Interviewer: The target is a GNAT family protein from Ruminococcus.

Target sequence: MGKIYFSKREYGTYEIGYTFNRNYQGNGYACESVGAFIRYAFDKIGARRIMAEIDVRNERSFKLCERLGMRREAEFKQVYPSKERGYNDFYIYAILKEEYSK

Starting binder: SEEEEMAELIKEFLKGMLKALARREGVKDVSVDVEAGPDGKNYDVKFNFEFPNGKKASLKTPINVNSDALDELLEKLPELIKKYKQ

Backbone model:
């Protein structure tokens, strides 16, 4: 099961959360939807920055970010509890308006 | 306003997803309308489907942008589409 959420952060930053689980196969849904979000945020809303937090174990999700032109900006260690016990690491991916417009 | 901006972002996200779903499932046309609710945290989402047999269907749901409601809705869409596709 995947989660989808949206948030406006400060200073023109928009966050999208779209987490694939194993039961969702890559069929273009996420690429089309996240791509549309990014394009609209930059082209129509004037967003300065778009970010996503991705569990490091969720390869499909962070590879999607890379395919959409986002850069890995950070890795945070042991931030969230895991269902399997212990704590999970996550990446921060982001893209700036000037990177999008290139 | 911020609520209107977020509603448009949600709308564009959902349109992208529905476009991919429609191509896969053979739906003739899909559209989505999103309006901000009075509290700025809930959004009213309406999906509209048109099928090749001329039938039309609509599904409305309130969505909190930080909840599982959208995820649950998206899990039910294939079942809804199958019901009206015949």
């Amino acid at each position: 099961m995947g989660k989808i959420y949206f948030s406006k952060r400060e200073y023109g930053t928009y966050e999208i959360g779209y987490t694939f689980n194993r039961n969702y196969q890559g069929n273009g849904y996420a690429c089309e939807s996240v791509g549309a979000f990014i394009r609209y945020a930059f082209d129509k809303i004037g967003a300065r920055r778009i970010m996503a937090e991705i569990d490091v174990r969720n390869e499909r999700s962070f590879k999607l970010c890379e395919r959409l032109g986002m850069r890995r900006e950070a890795e945070f260690k042991q931030v969230y509890p895991s269902k399997e016990r212990g704590y999970n690491d996550f990446y921060i991916y982001a893209i700036l308006k000037e990177e999008y417009s290139k | 306003s911020e609520e209107e901006e977020m509603a448009e972002l949600i709308k564009e996200f959902l349109k992208g997803m529905l476009k991919a779903l429609a191509r896969r499932e053979g739906v003739k046309d899909v559209s989505v309308d999103v309006e901000a609710g009075p509290d700025g945290k809930n959004y009213d989402v309406k999906f509209n489907f048109e099928f090749p047999n001329g039938k039309k269907a609509s599904l409305k749901t309130p969505i909190n942008v930080n909840s599982d409601a959208l995820d649950e809705l998206l899990e039910k869409l294939p079942e809804l589409i199958k019901k009206y596709k015949q």

Designer: Every structure and outcome here is computed, from predictions assessed at the binding interface, rather than measured.

Interviewer: The first trial gives the binder alanine in place of Leu18 and histidine in place of Asn64. Would dropping this variant mean missing a better binder?

Designer: Yes, it is predicted to bind better than the start, and becomes the reference. Position 18 has no steady target contact either way, and His64 only grazes target Ile4. Elsewhere, binder Glu12 gains contact with target Ala36, and binder Phe13 a backbone hydrogen bond to target Ser33, while some other packing is lost. The changed side chains offer little direct explanation.

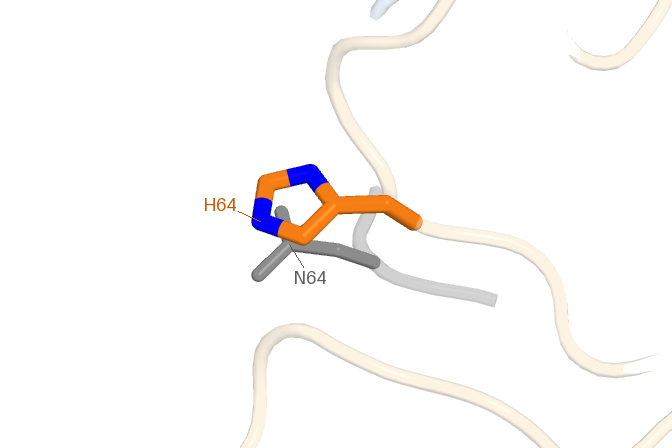
Histidine in place of binder Asn64, with old side chains gray, new ones orange and target residues blue in these close-ups, though none is near enough to appear here. These views use one predicted model apiece and draw its polar contacts as dashes; a bond that most other predictions lack is treated as absent in the text.

Interviewer: How would you classify lysines in place of Gly16 and Met17: affinity-enhancing, reducing or neutral?

Designer: Strongly reducing, in the prediction, with no reliable pose. In the reference, Gly16 lies just against target Glu32 and Ser33, while Met17 packs on target Tyr29 and makes a backbone hydrogen bond to that serine. Long, charged side chains probably fit poorly where the binder's first helix comes so close.

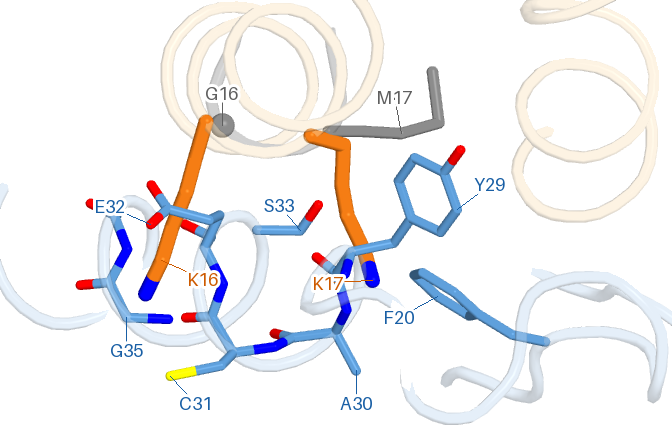
Lysines in place of binder Gly16 and Met17, laid onto the earlier design's pose near target Tyr29, Glu32 and Ser33.

Interviewer: Does proline in place of Glu12, with aspartate in place of Leu21, weaken or strengthen the grip?

Designer: It greatly weakens the predicted grip, and the binder finds no convincing placement. Glu12 normally rests on target Ala36 and Tyr40, and Leu21 on target Tyr29. Proline tends to break helices, and aspartate puts a charge where leucine covers a ring. Either could be responsible.

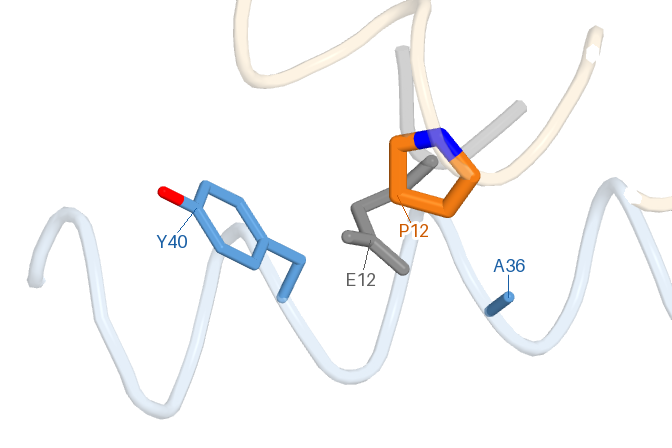
Proline in place of binder Glu12, beside target Ala36 and Tyr40.

Interviewer: My colleague expects poorer binding with lysine in place of Glu2 and valines in place of Leu9 and Phe13. Do the predictions agree?

Designer: Yes, far poorer, with no trustworthy pose. Leu9 fills a patch formed by target Tyr14, Phe37, Ala41 and Ile45, and Phe13 reaches target Ile4, Phe6, Ile16 and Phe20. Valine is probably too short for these hydrophobic surfaces. The new lysine also replaces an acid beside target Lys8, which could add repulsion.

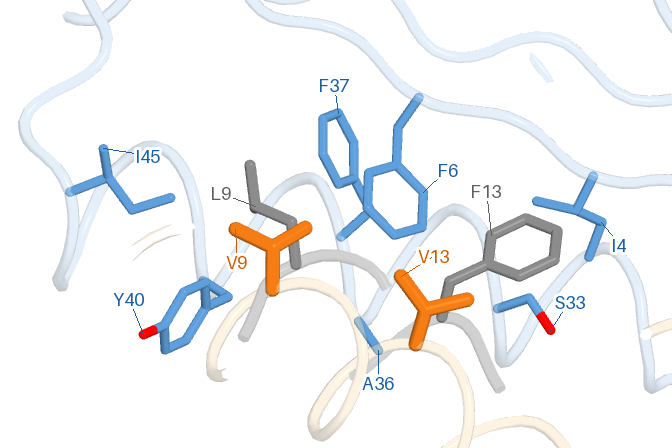
Valines in place of binder Leu9 and Phe13, near target Ile4, Phe6, Phe37 and Ile45.

Interviewer: Should I expect alanine in place of Glu2 and lysine in place of Leu74 to leave binding intact?

Designer: No, predicted binding becomes much worse. Ala2 loses the contact with target Lys8. Leu74, on the second helix, packs against target Tyr24 and Tyr29, but lysine keeps only the latter and may suit these aromatic surroundings poorly. Binder Val65 and Ser67 also lose their backbone pairing with target Phe6 and Ile4.

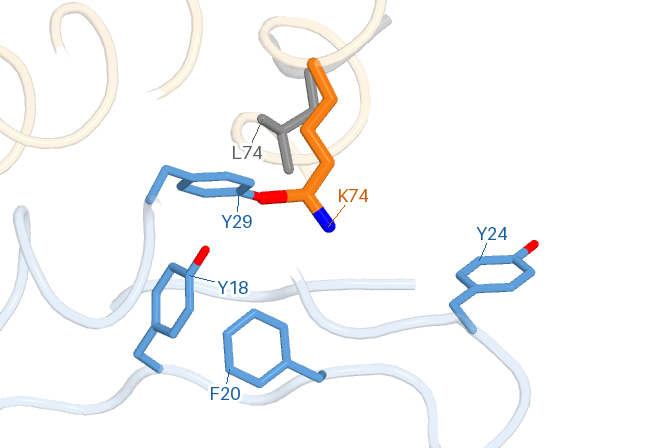
Lysine in place of binder Leu74, near target Phe20, Tyr24 and Tyr29.

Interviewer: Would I miss anything by dropping glycine in place of Phe13, phenylalanine in place of Arg24 and asparagine in place of Asp71?

Designer: No, modelled binding falls sharply and the pose is uncertain. Glycine removes the whole ring from the target's hydrophobic patch, which makes it my main suspect. But Asp71 hydrogen-bonds to target Asn21 and the backbone of target Gly2, so it could matter too. Arg24 only brushes target Asn27 and Tyr29 in the reference.

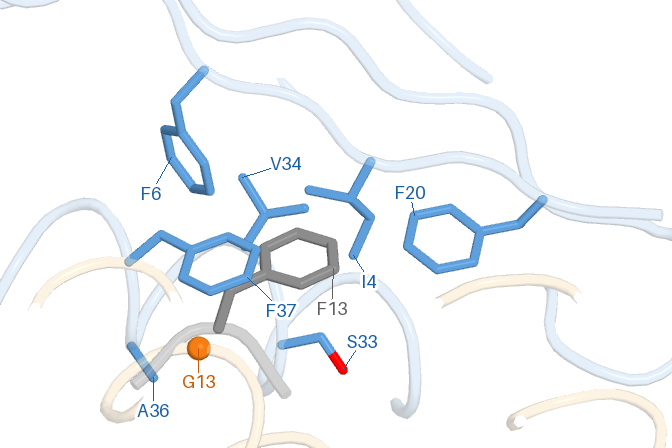
Glycine in place of binder Phe13, facing target Ile4, Phe6, Phe20 and Phe37.

Interviewer: How do you classify lysine in place of Glu4 with threonine in place of Pro62?

Designer: As affinity-enhancing, by prediction, so both carry into the new reference. Neither position steadily touches the target, before or after. Binder Leu9 regains contact with target Tyr40, while binder Met17 leaves target Tyr29. The contacts don't explain the gain.

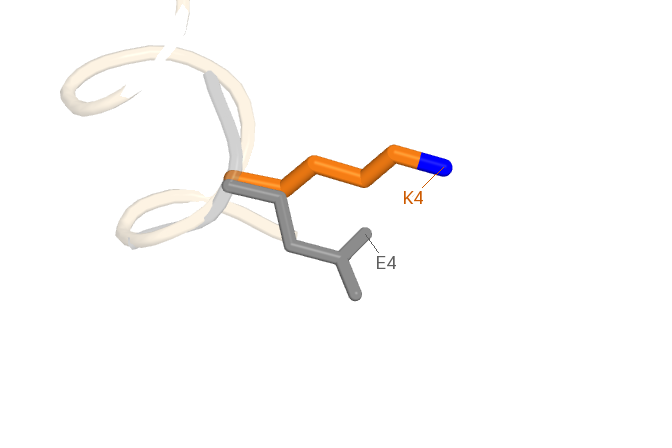
Lysine in place of binder Glu4, with no target residue close enough to draw.

Interviewer: What happens to the grip with glutamate in place of Lys19 and asparagine in place of Asp71?

Designer: It is predicted to weaken greatly. Lys19 just reaches target Glu32, so glutamate brings like charges together. Asn71 keeps the hydrogen bond to target Gly2 but loses target Asn21 and Met1, and the backbone pairing of binder Val65 and Ser67 disappears. Repulsion and lost hydrogen bonds may both contribute.

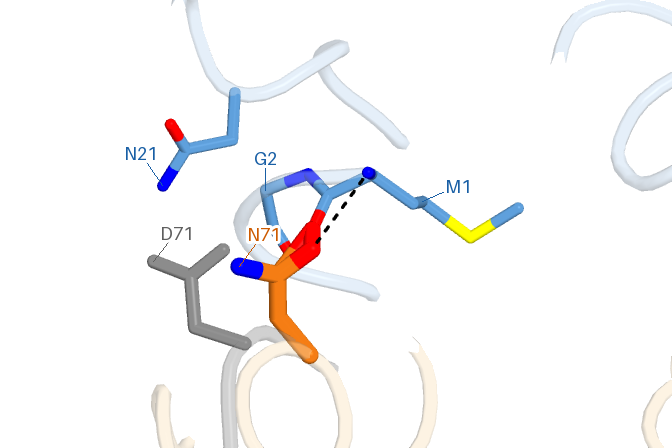
Asparagine in place of binder Asp71, beside target Met1, Gly2 and Asn21.

Interviewer: Is my colleague right that tyrosine in place of Glu2 and tryptophan in place of Leu21 bind more poorly than the reference?

Designer: Yes, much more poorly in the model. Tyr2 still touches target Lys8, though without a complementary charge. Trp21 keeps leucine's contact with target Tyr29 and adds target Tyr24, while binder Leu9 loses target Tyr40. The bulkier residues may shift the helix, but the contacts don't clearly account for so large a drop.

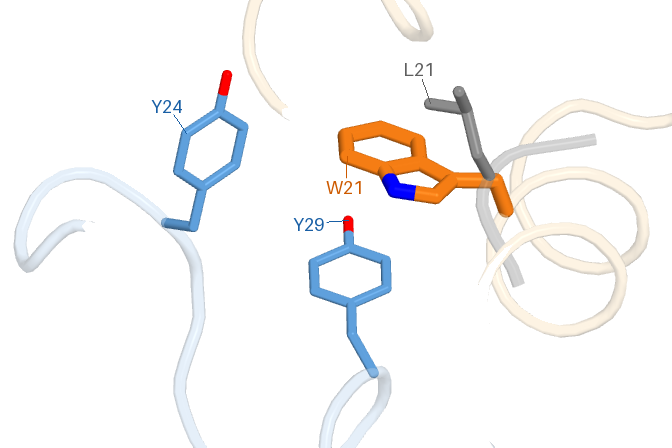
Tryptophan in place of binder Leu21, beside target Tyr24 and Tyr29.

Interviewer: Does binding stay intact with glutamine in place of Glu2 and valine in place of Ile10?

Designer: No, it is predicted to worsen. Gln2 still meets target Lys8 and Val10 still meets target Phe6, but one lacks the charge and the other is shorter. Binder Phe13 loses target Phe20, and the backbone pairing rearranges, with binder Asn66 bonding to target Ile4 as Val65 and Ser67 let go. Even conservative changes appear able to disturb the fit.

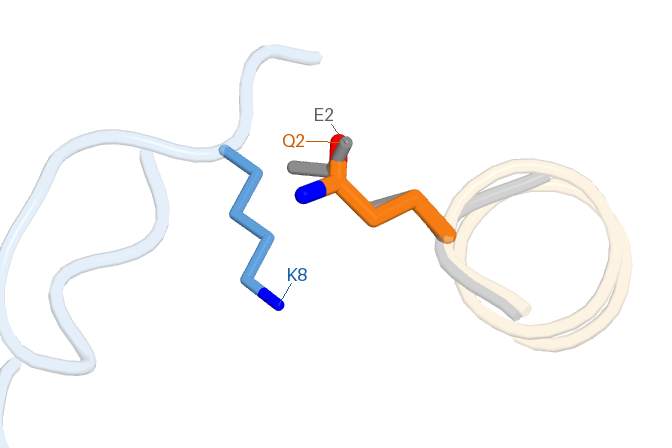
Glutamine in place of binder Glu2, beside target Lys8.

Interviewer: I'm tempted to drop glutamate in place of Gly16, valine in place of Met17 and arginine in place of Glu75. Would I lose a better binder?

Designer: No, expected binding declines steeply. Glu16 presses on target Glu32, Ser33 and Ala36, placing acid beside acid. Val17 touches target Tyr29 but lacks the backbone hydrogen bond to target Ser33, and Arg75 loses a faint contact with target Tyr24. Since lysine at 16 also appears in a poor variant, I suspect crowding there, although position 17 changes both times.

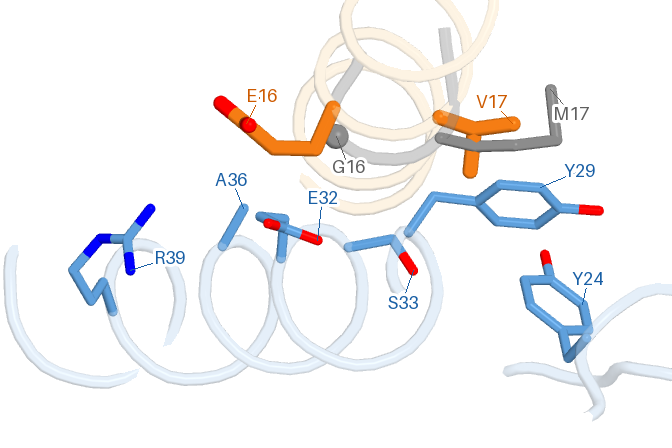
Glutamate in place of binder Gly16 and valine in place of Met17, near target Tyr29, Glu32, Ser33 and Ala36.

Interviewer: Which class fits tryptophan in place of Phe13 with alanine in place of Leu70?

Designer: Strongly affinity-reducing, as computed, and no dependable pose emerges. Phe13 and Leu70 both pack on target Ile4 and Phe20, from different helices. Tryptophan may overfill that shared space, while alanine probably leaves a gap.

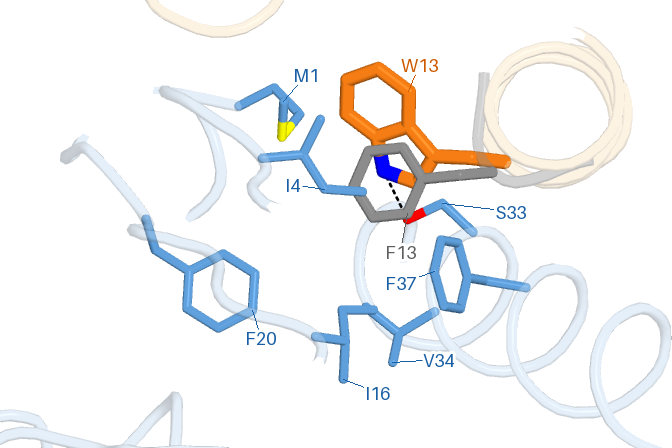
Tryptophan in place of binder Phe13, among target Ile4, Ile16, Phe20 and Phe37.

Interviewer: Take lysine in place of Glu3, phenylalanine in place of Leu74 and leucine in place of Pro78. Weaker grip or stronger?

Designer: Much stronger, the prediction says, and this becomes the reference. Phe74 keeps leucine's packing on target Phe20 and Tyr24 and extends to target Tyr29, although the backbone hydrogen bond to that Tyr24 goes. Binder Leu70 gains backbone pairing with target Gly2. Position 3 makes no steady contact and position 78 only skims target Tyr24, before and after. A ring nestling among rings is the likeliest explanation, but it isn't isolated.

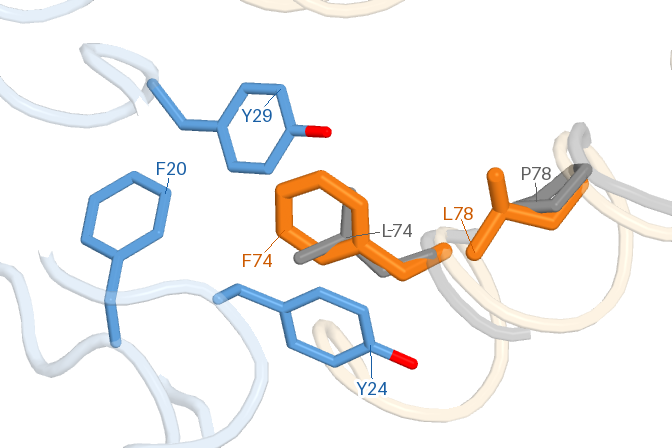
Phenylalanine in place of binder Leu74 and leucine in place of Pro78, near target Phe20, Tyr24 and Tyr29.

Interviewer: My colleague predicts poorer binding from lysine in place of Glu5, tyrosine in place of Phe13 and lysine in place of Ala69. Is that so?

Designer: Yes, modelled binding is weaker. Lys5 still touches target Ile45 but gives up glutamate's salt bridge to target Lys8 and hydrogen bond to target Tyr14. Tyr13 keeps much of its packing and gains a backbone hydrogen bond to target Ser33, yet loses target Phe20 and Phe37, perhaps to accommodate its hydroxyl. Position 69 remains marginal, beside target Gly2.

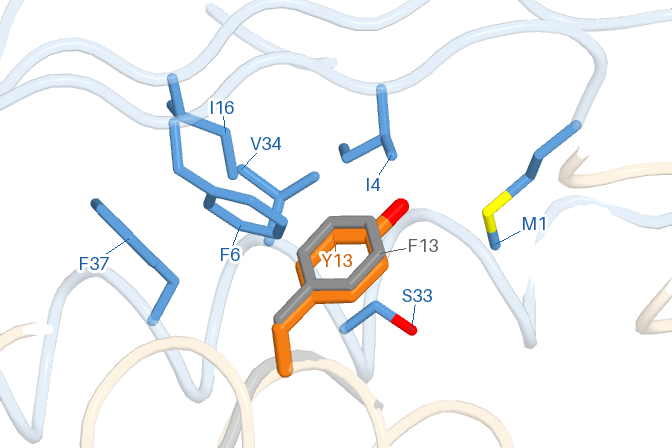
Tyrosine in place of binder Phe13, near target Ile4, Phe6, Ile16 and Phe37.

Interviewer: Will tyrosine in place of Glu8 and tryptophan in place of Glu12 preserve binding or alter it?

Designer: They alter predicted binding, much for the worse. Both rings contact target Tyr40, as the glutamates do, but Trp12 loses target Ala36, and binder Leu70 loses target Lys3. The rings may be too bulky here, though these modest contact changes leave the size of the loss unexplained.

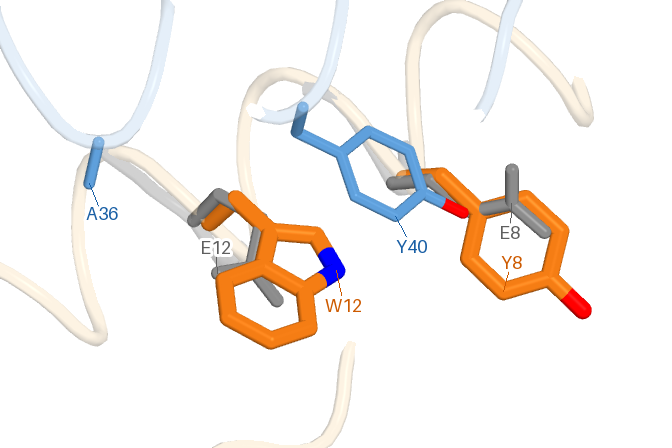
Tyrosine in place of binder Glu8 and tryptophan in place of Glu12, beside target Ala36 and Tyr40.

Interviewer: Can I drop aspartate in place of Glu5 with serine in place of Asp71 without missing a better binder?

Designer: You can, as computed binding declines. Asp5 keeps the charge but loses the bonds to target Lys8 and Tyr14, suggesting that reach matters too. Ser71 retains the hydrogen bonds to target Gly2 and Asn21 but no longer packs on the latter, and binder Leu70 slips off target Lys3 and Ile4.

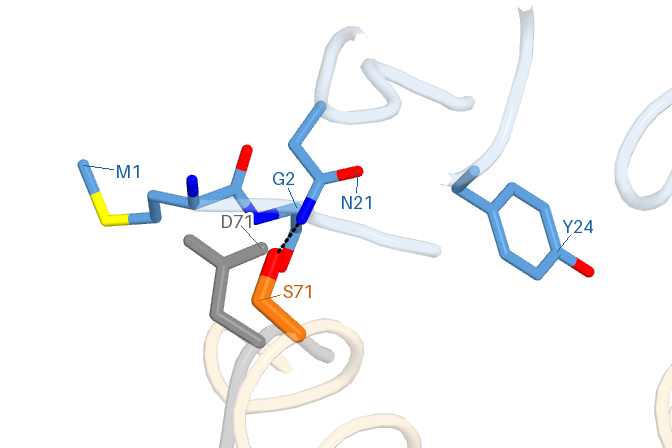
Serine in place of binder Asp71, near target Met1, Gly2 and Asn21.

Interviewer: Where would you class valines in place of Ile10 and Asp68?

Designer: As strongly affinity-reducing, in the model. Val10 keeps its contact with target Phe6. Asp68 lies against target Lys3, whereas Val68 packs and pairs its backbone with target Ile4. Binder Ser67 loses that partner, and binder Asn66 leaves target Tyr5. The loop seems to slip along the target strand, perhaps for want of an acid beside the lysine.

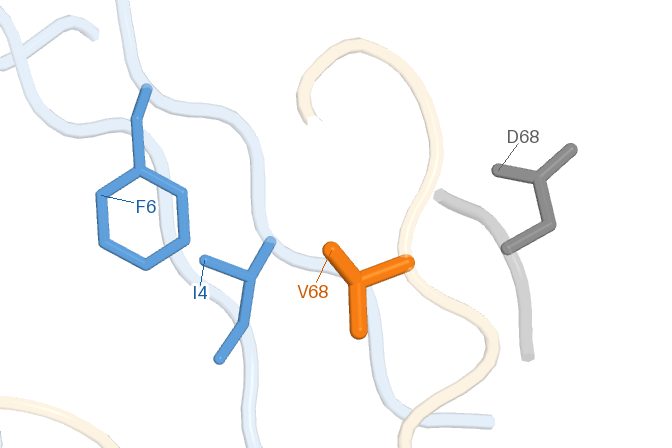
Valine in place of binder Asp68, with the old binder laid onto the new pose near target Ile4 and Phe6.

Interviewer: Do asparagine in place of Phe13 and methionine in place of Phe74 loosen or tighten the grip?

Designer: They greatly loosen the predicted grip. Asn13 hydrogen-bonds to the backbone of target Ser33 but no longer reaches target Ile4, Ile16, Phe20 or Val34. Met74 keeps the same aromatic partners as phenylalanine. That points toward position 13, where a hydrogen bond seems a poor trade for hydrophobic packing.

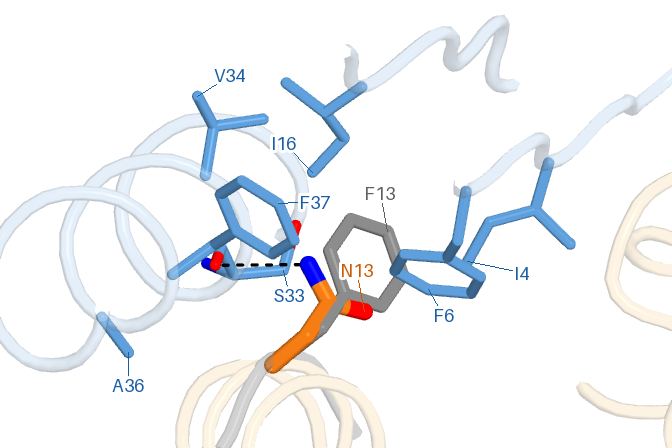
Asparagine in place of binder Phe13, near target Phe6, Ser33 and Phe37.

Interviewer: Which design comes out best overall?

Designer: The one carrying Lys3, Lys4, Ala18, Thr62, His64, Phe74 and Leu78. It is predicted to bind far better than the start, with a confidently modelled interface.

Final binder: SEKKEMAELIKEFLKGMAKALARREGVKDVSVDVEAGPDGKNYDVKFNFEFPNGKKASLKTTIHVNSDALDELFEKLLELIKKYKQ

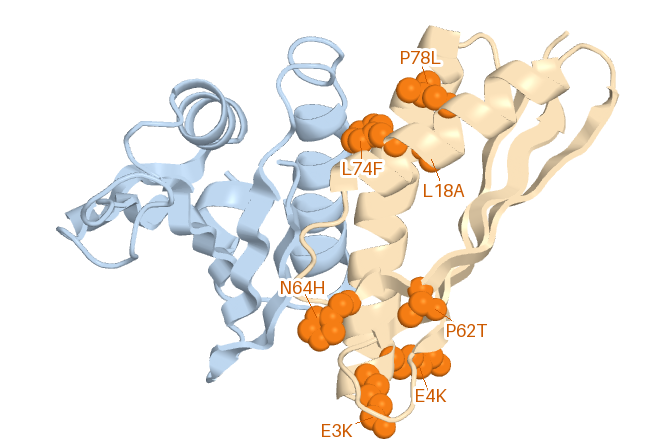
The final complex, with the target pale blue, the binder pale orange and side chains that differ from the start as orange spheres.

Interviewer: What does this target want from a binder?

Designer: The predictions favor a well-fitted hydrophobic center, with binder Leu9, Ile10 and Phe13 covering the target surface around Phe6 and Phe37. Every variant replacing Phe13 fares worse, whether the substitute is smaller, larger or more polar. From the second helix, they favor Leu70 against target Ile4 and Phe20, and Phe74 among target Phe20, Tyr24 and Tyr29.

Around that center, they favor binder Glu2 and Glu5 near target Lys8, Asp68 beside target Lys3, Asp71 bonding to target Gly2 and Asn21, and a loop whose backbone pairs with target Ile4 and Phe6. They disfavor large side chains at binder position 16, bulky rings at 8, 12 and 21, proline within the first helix, and acids facing target Glu32. Because the changes all come in combinations, each preference for a single position remains an inference.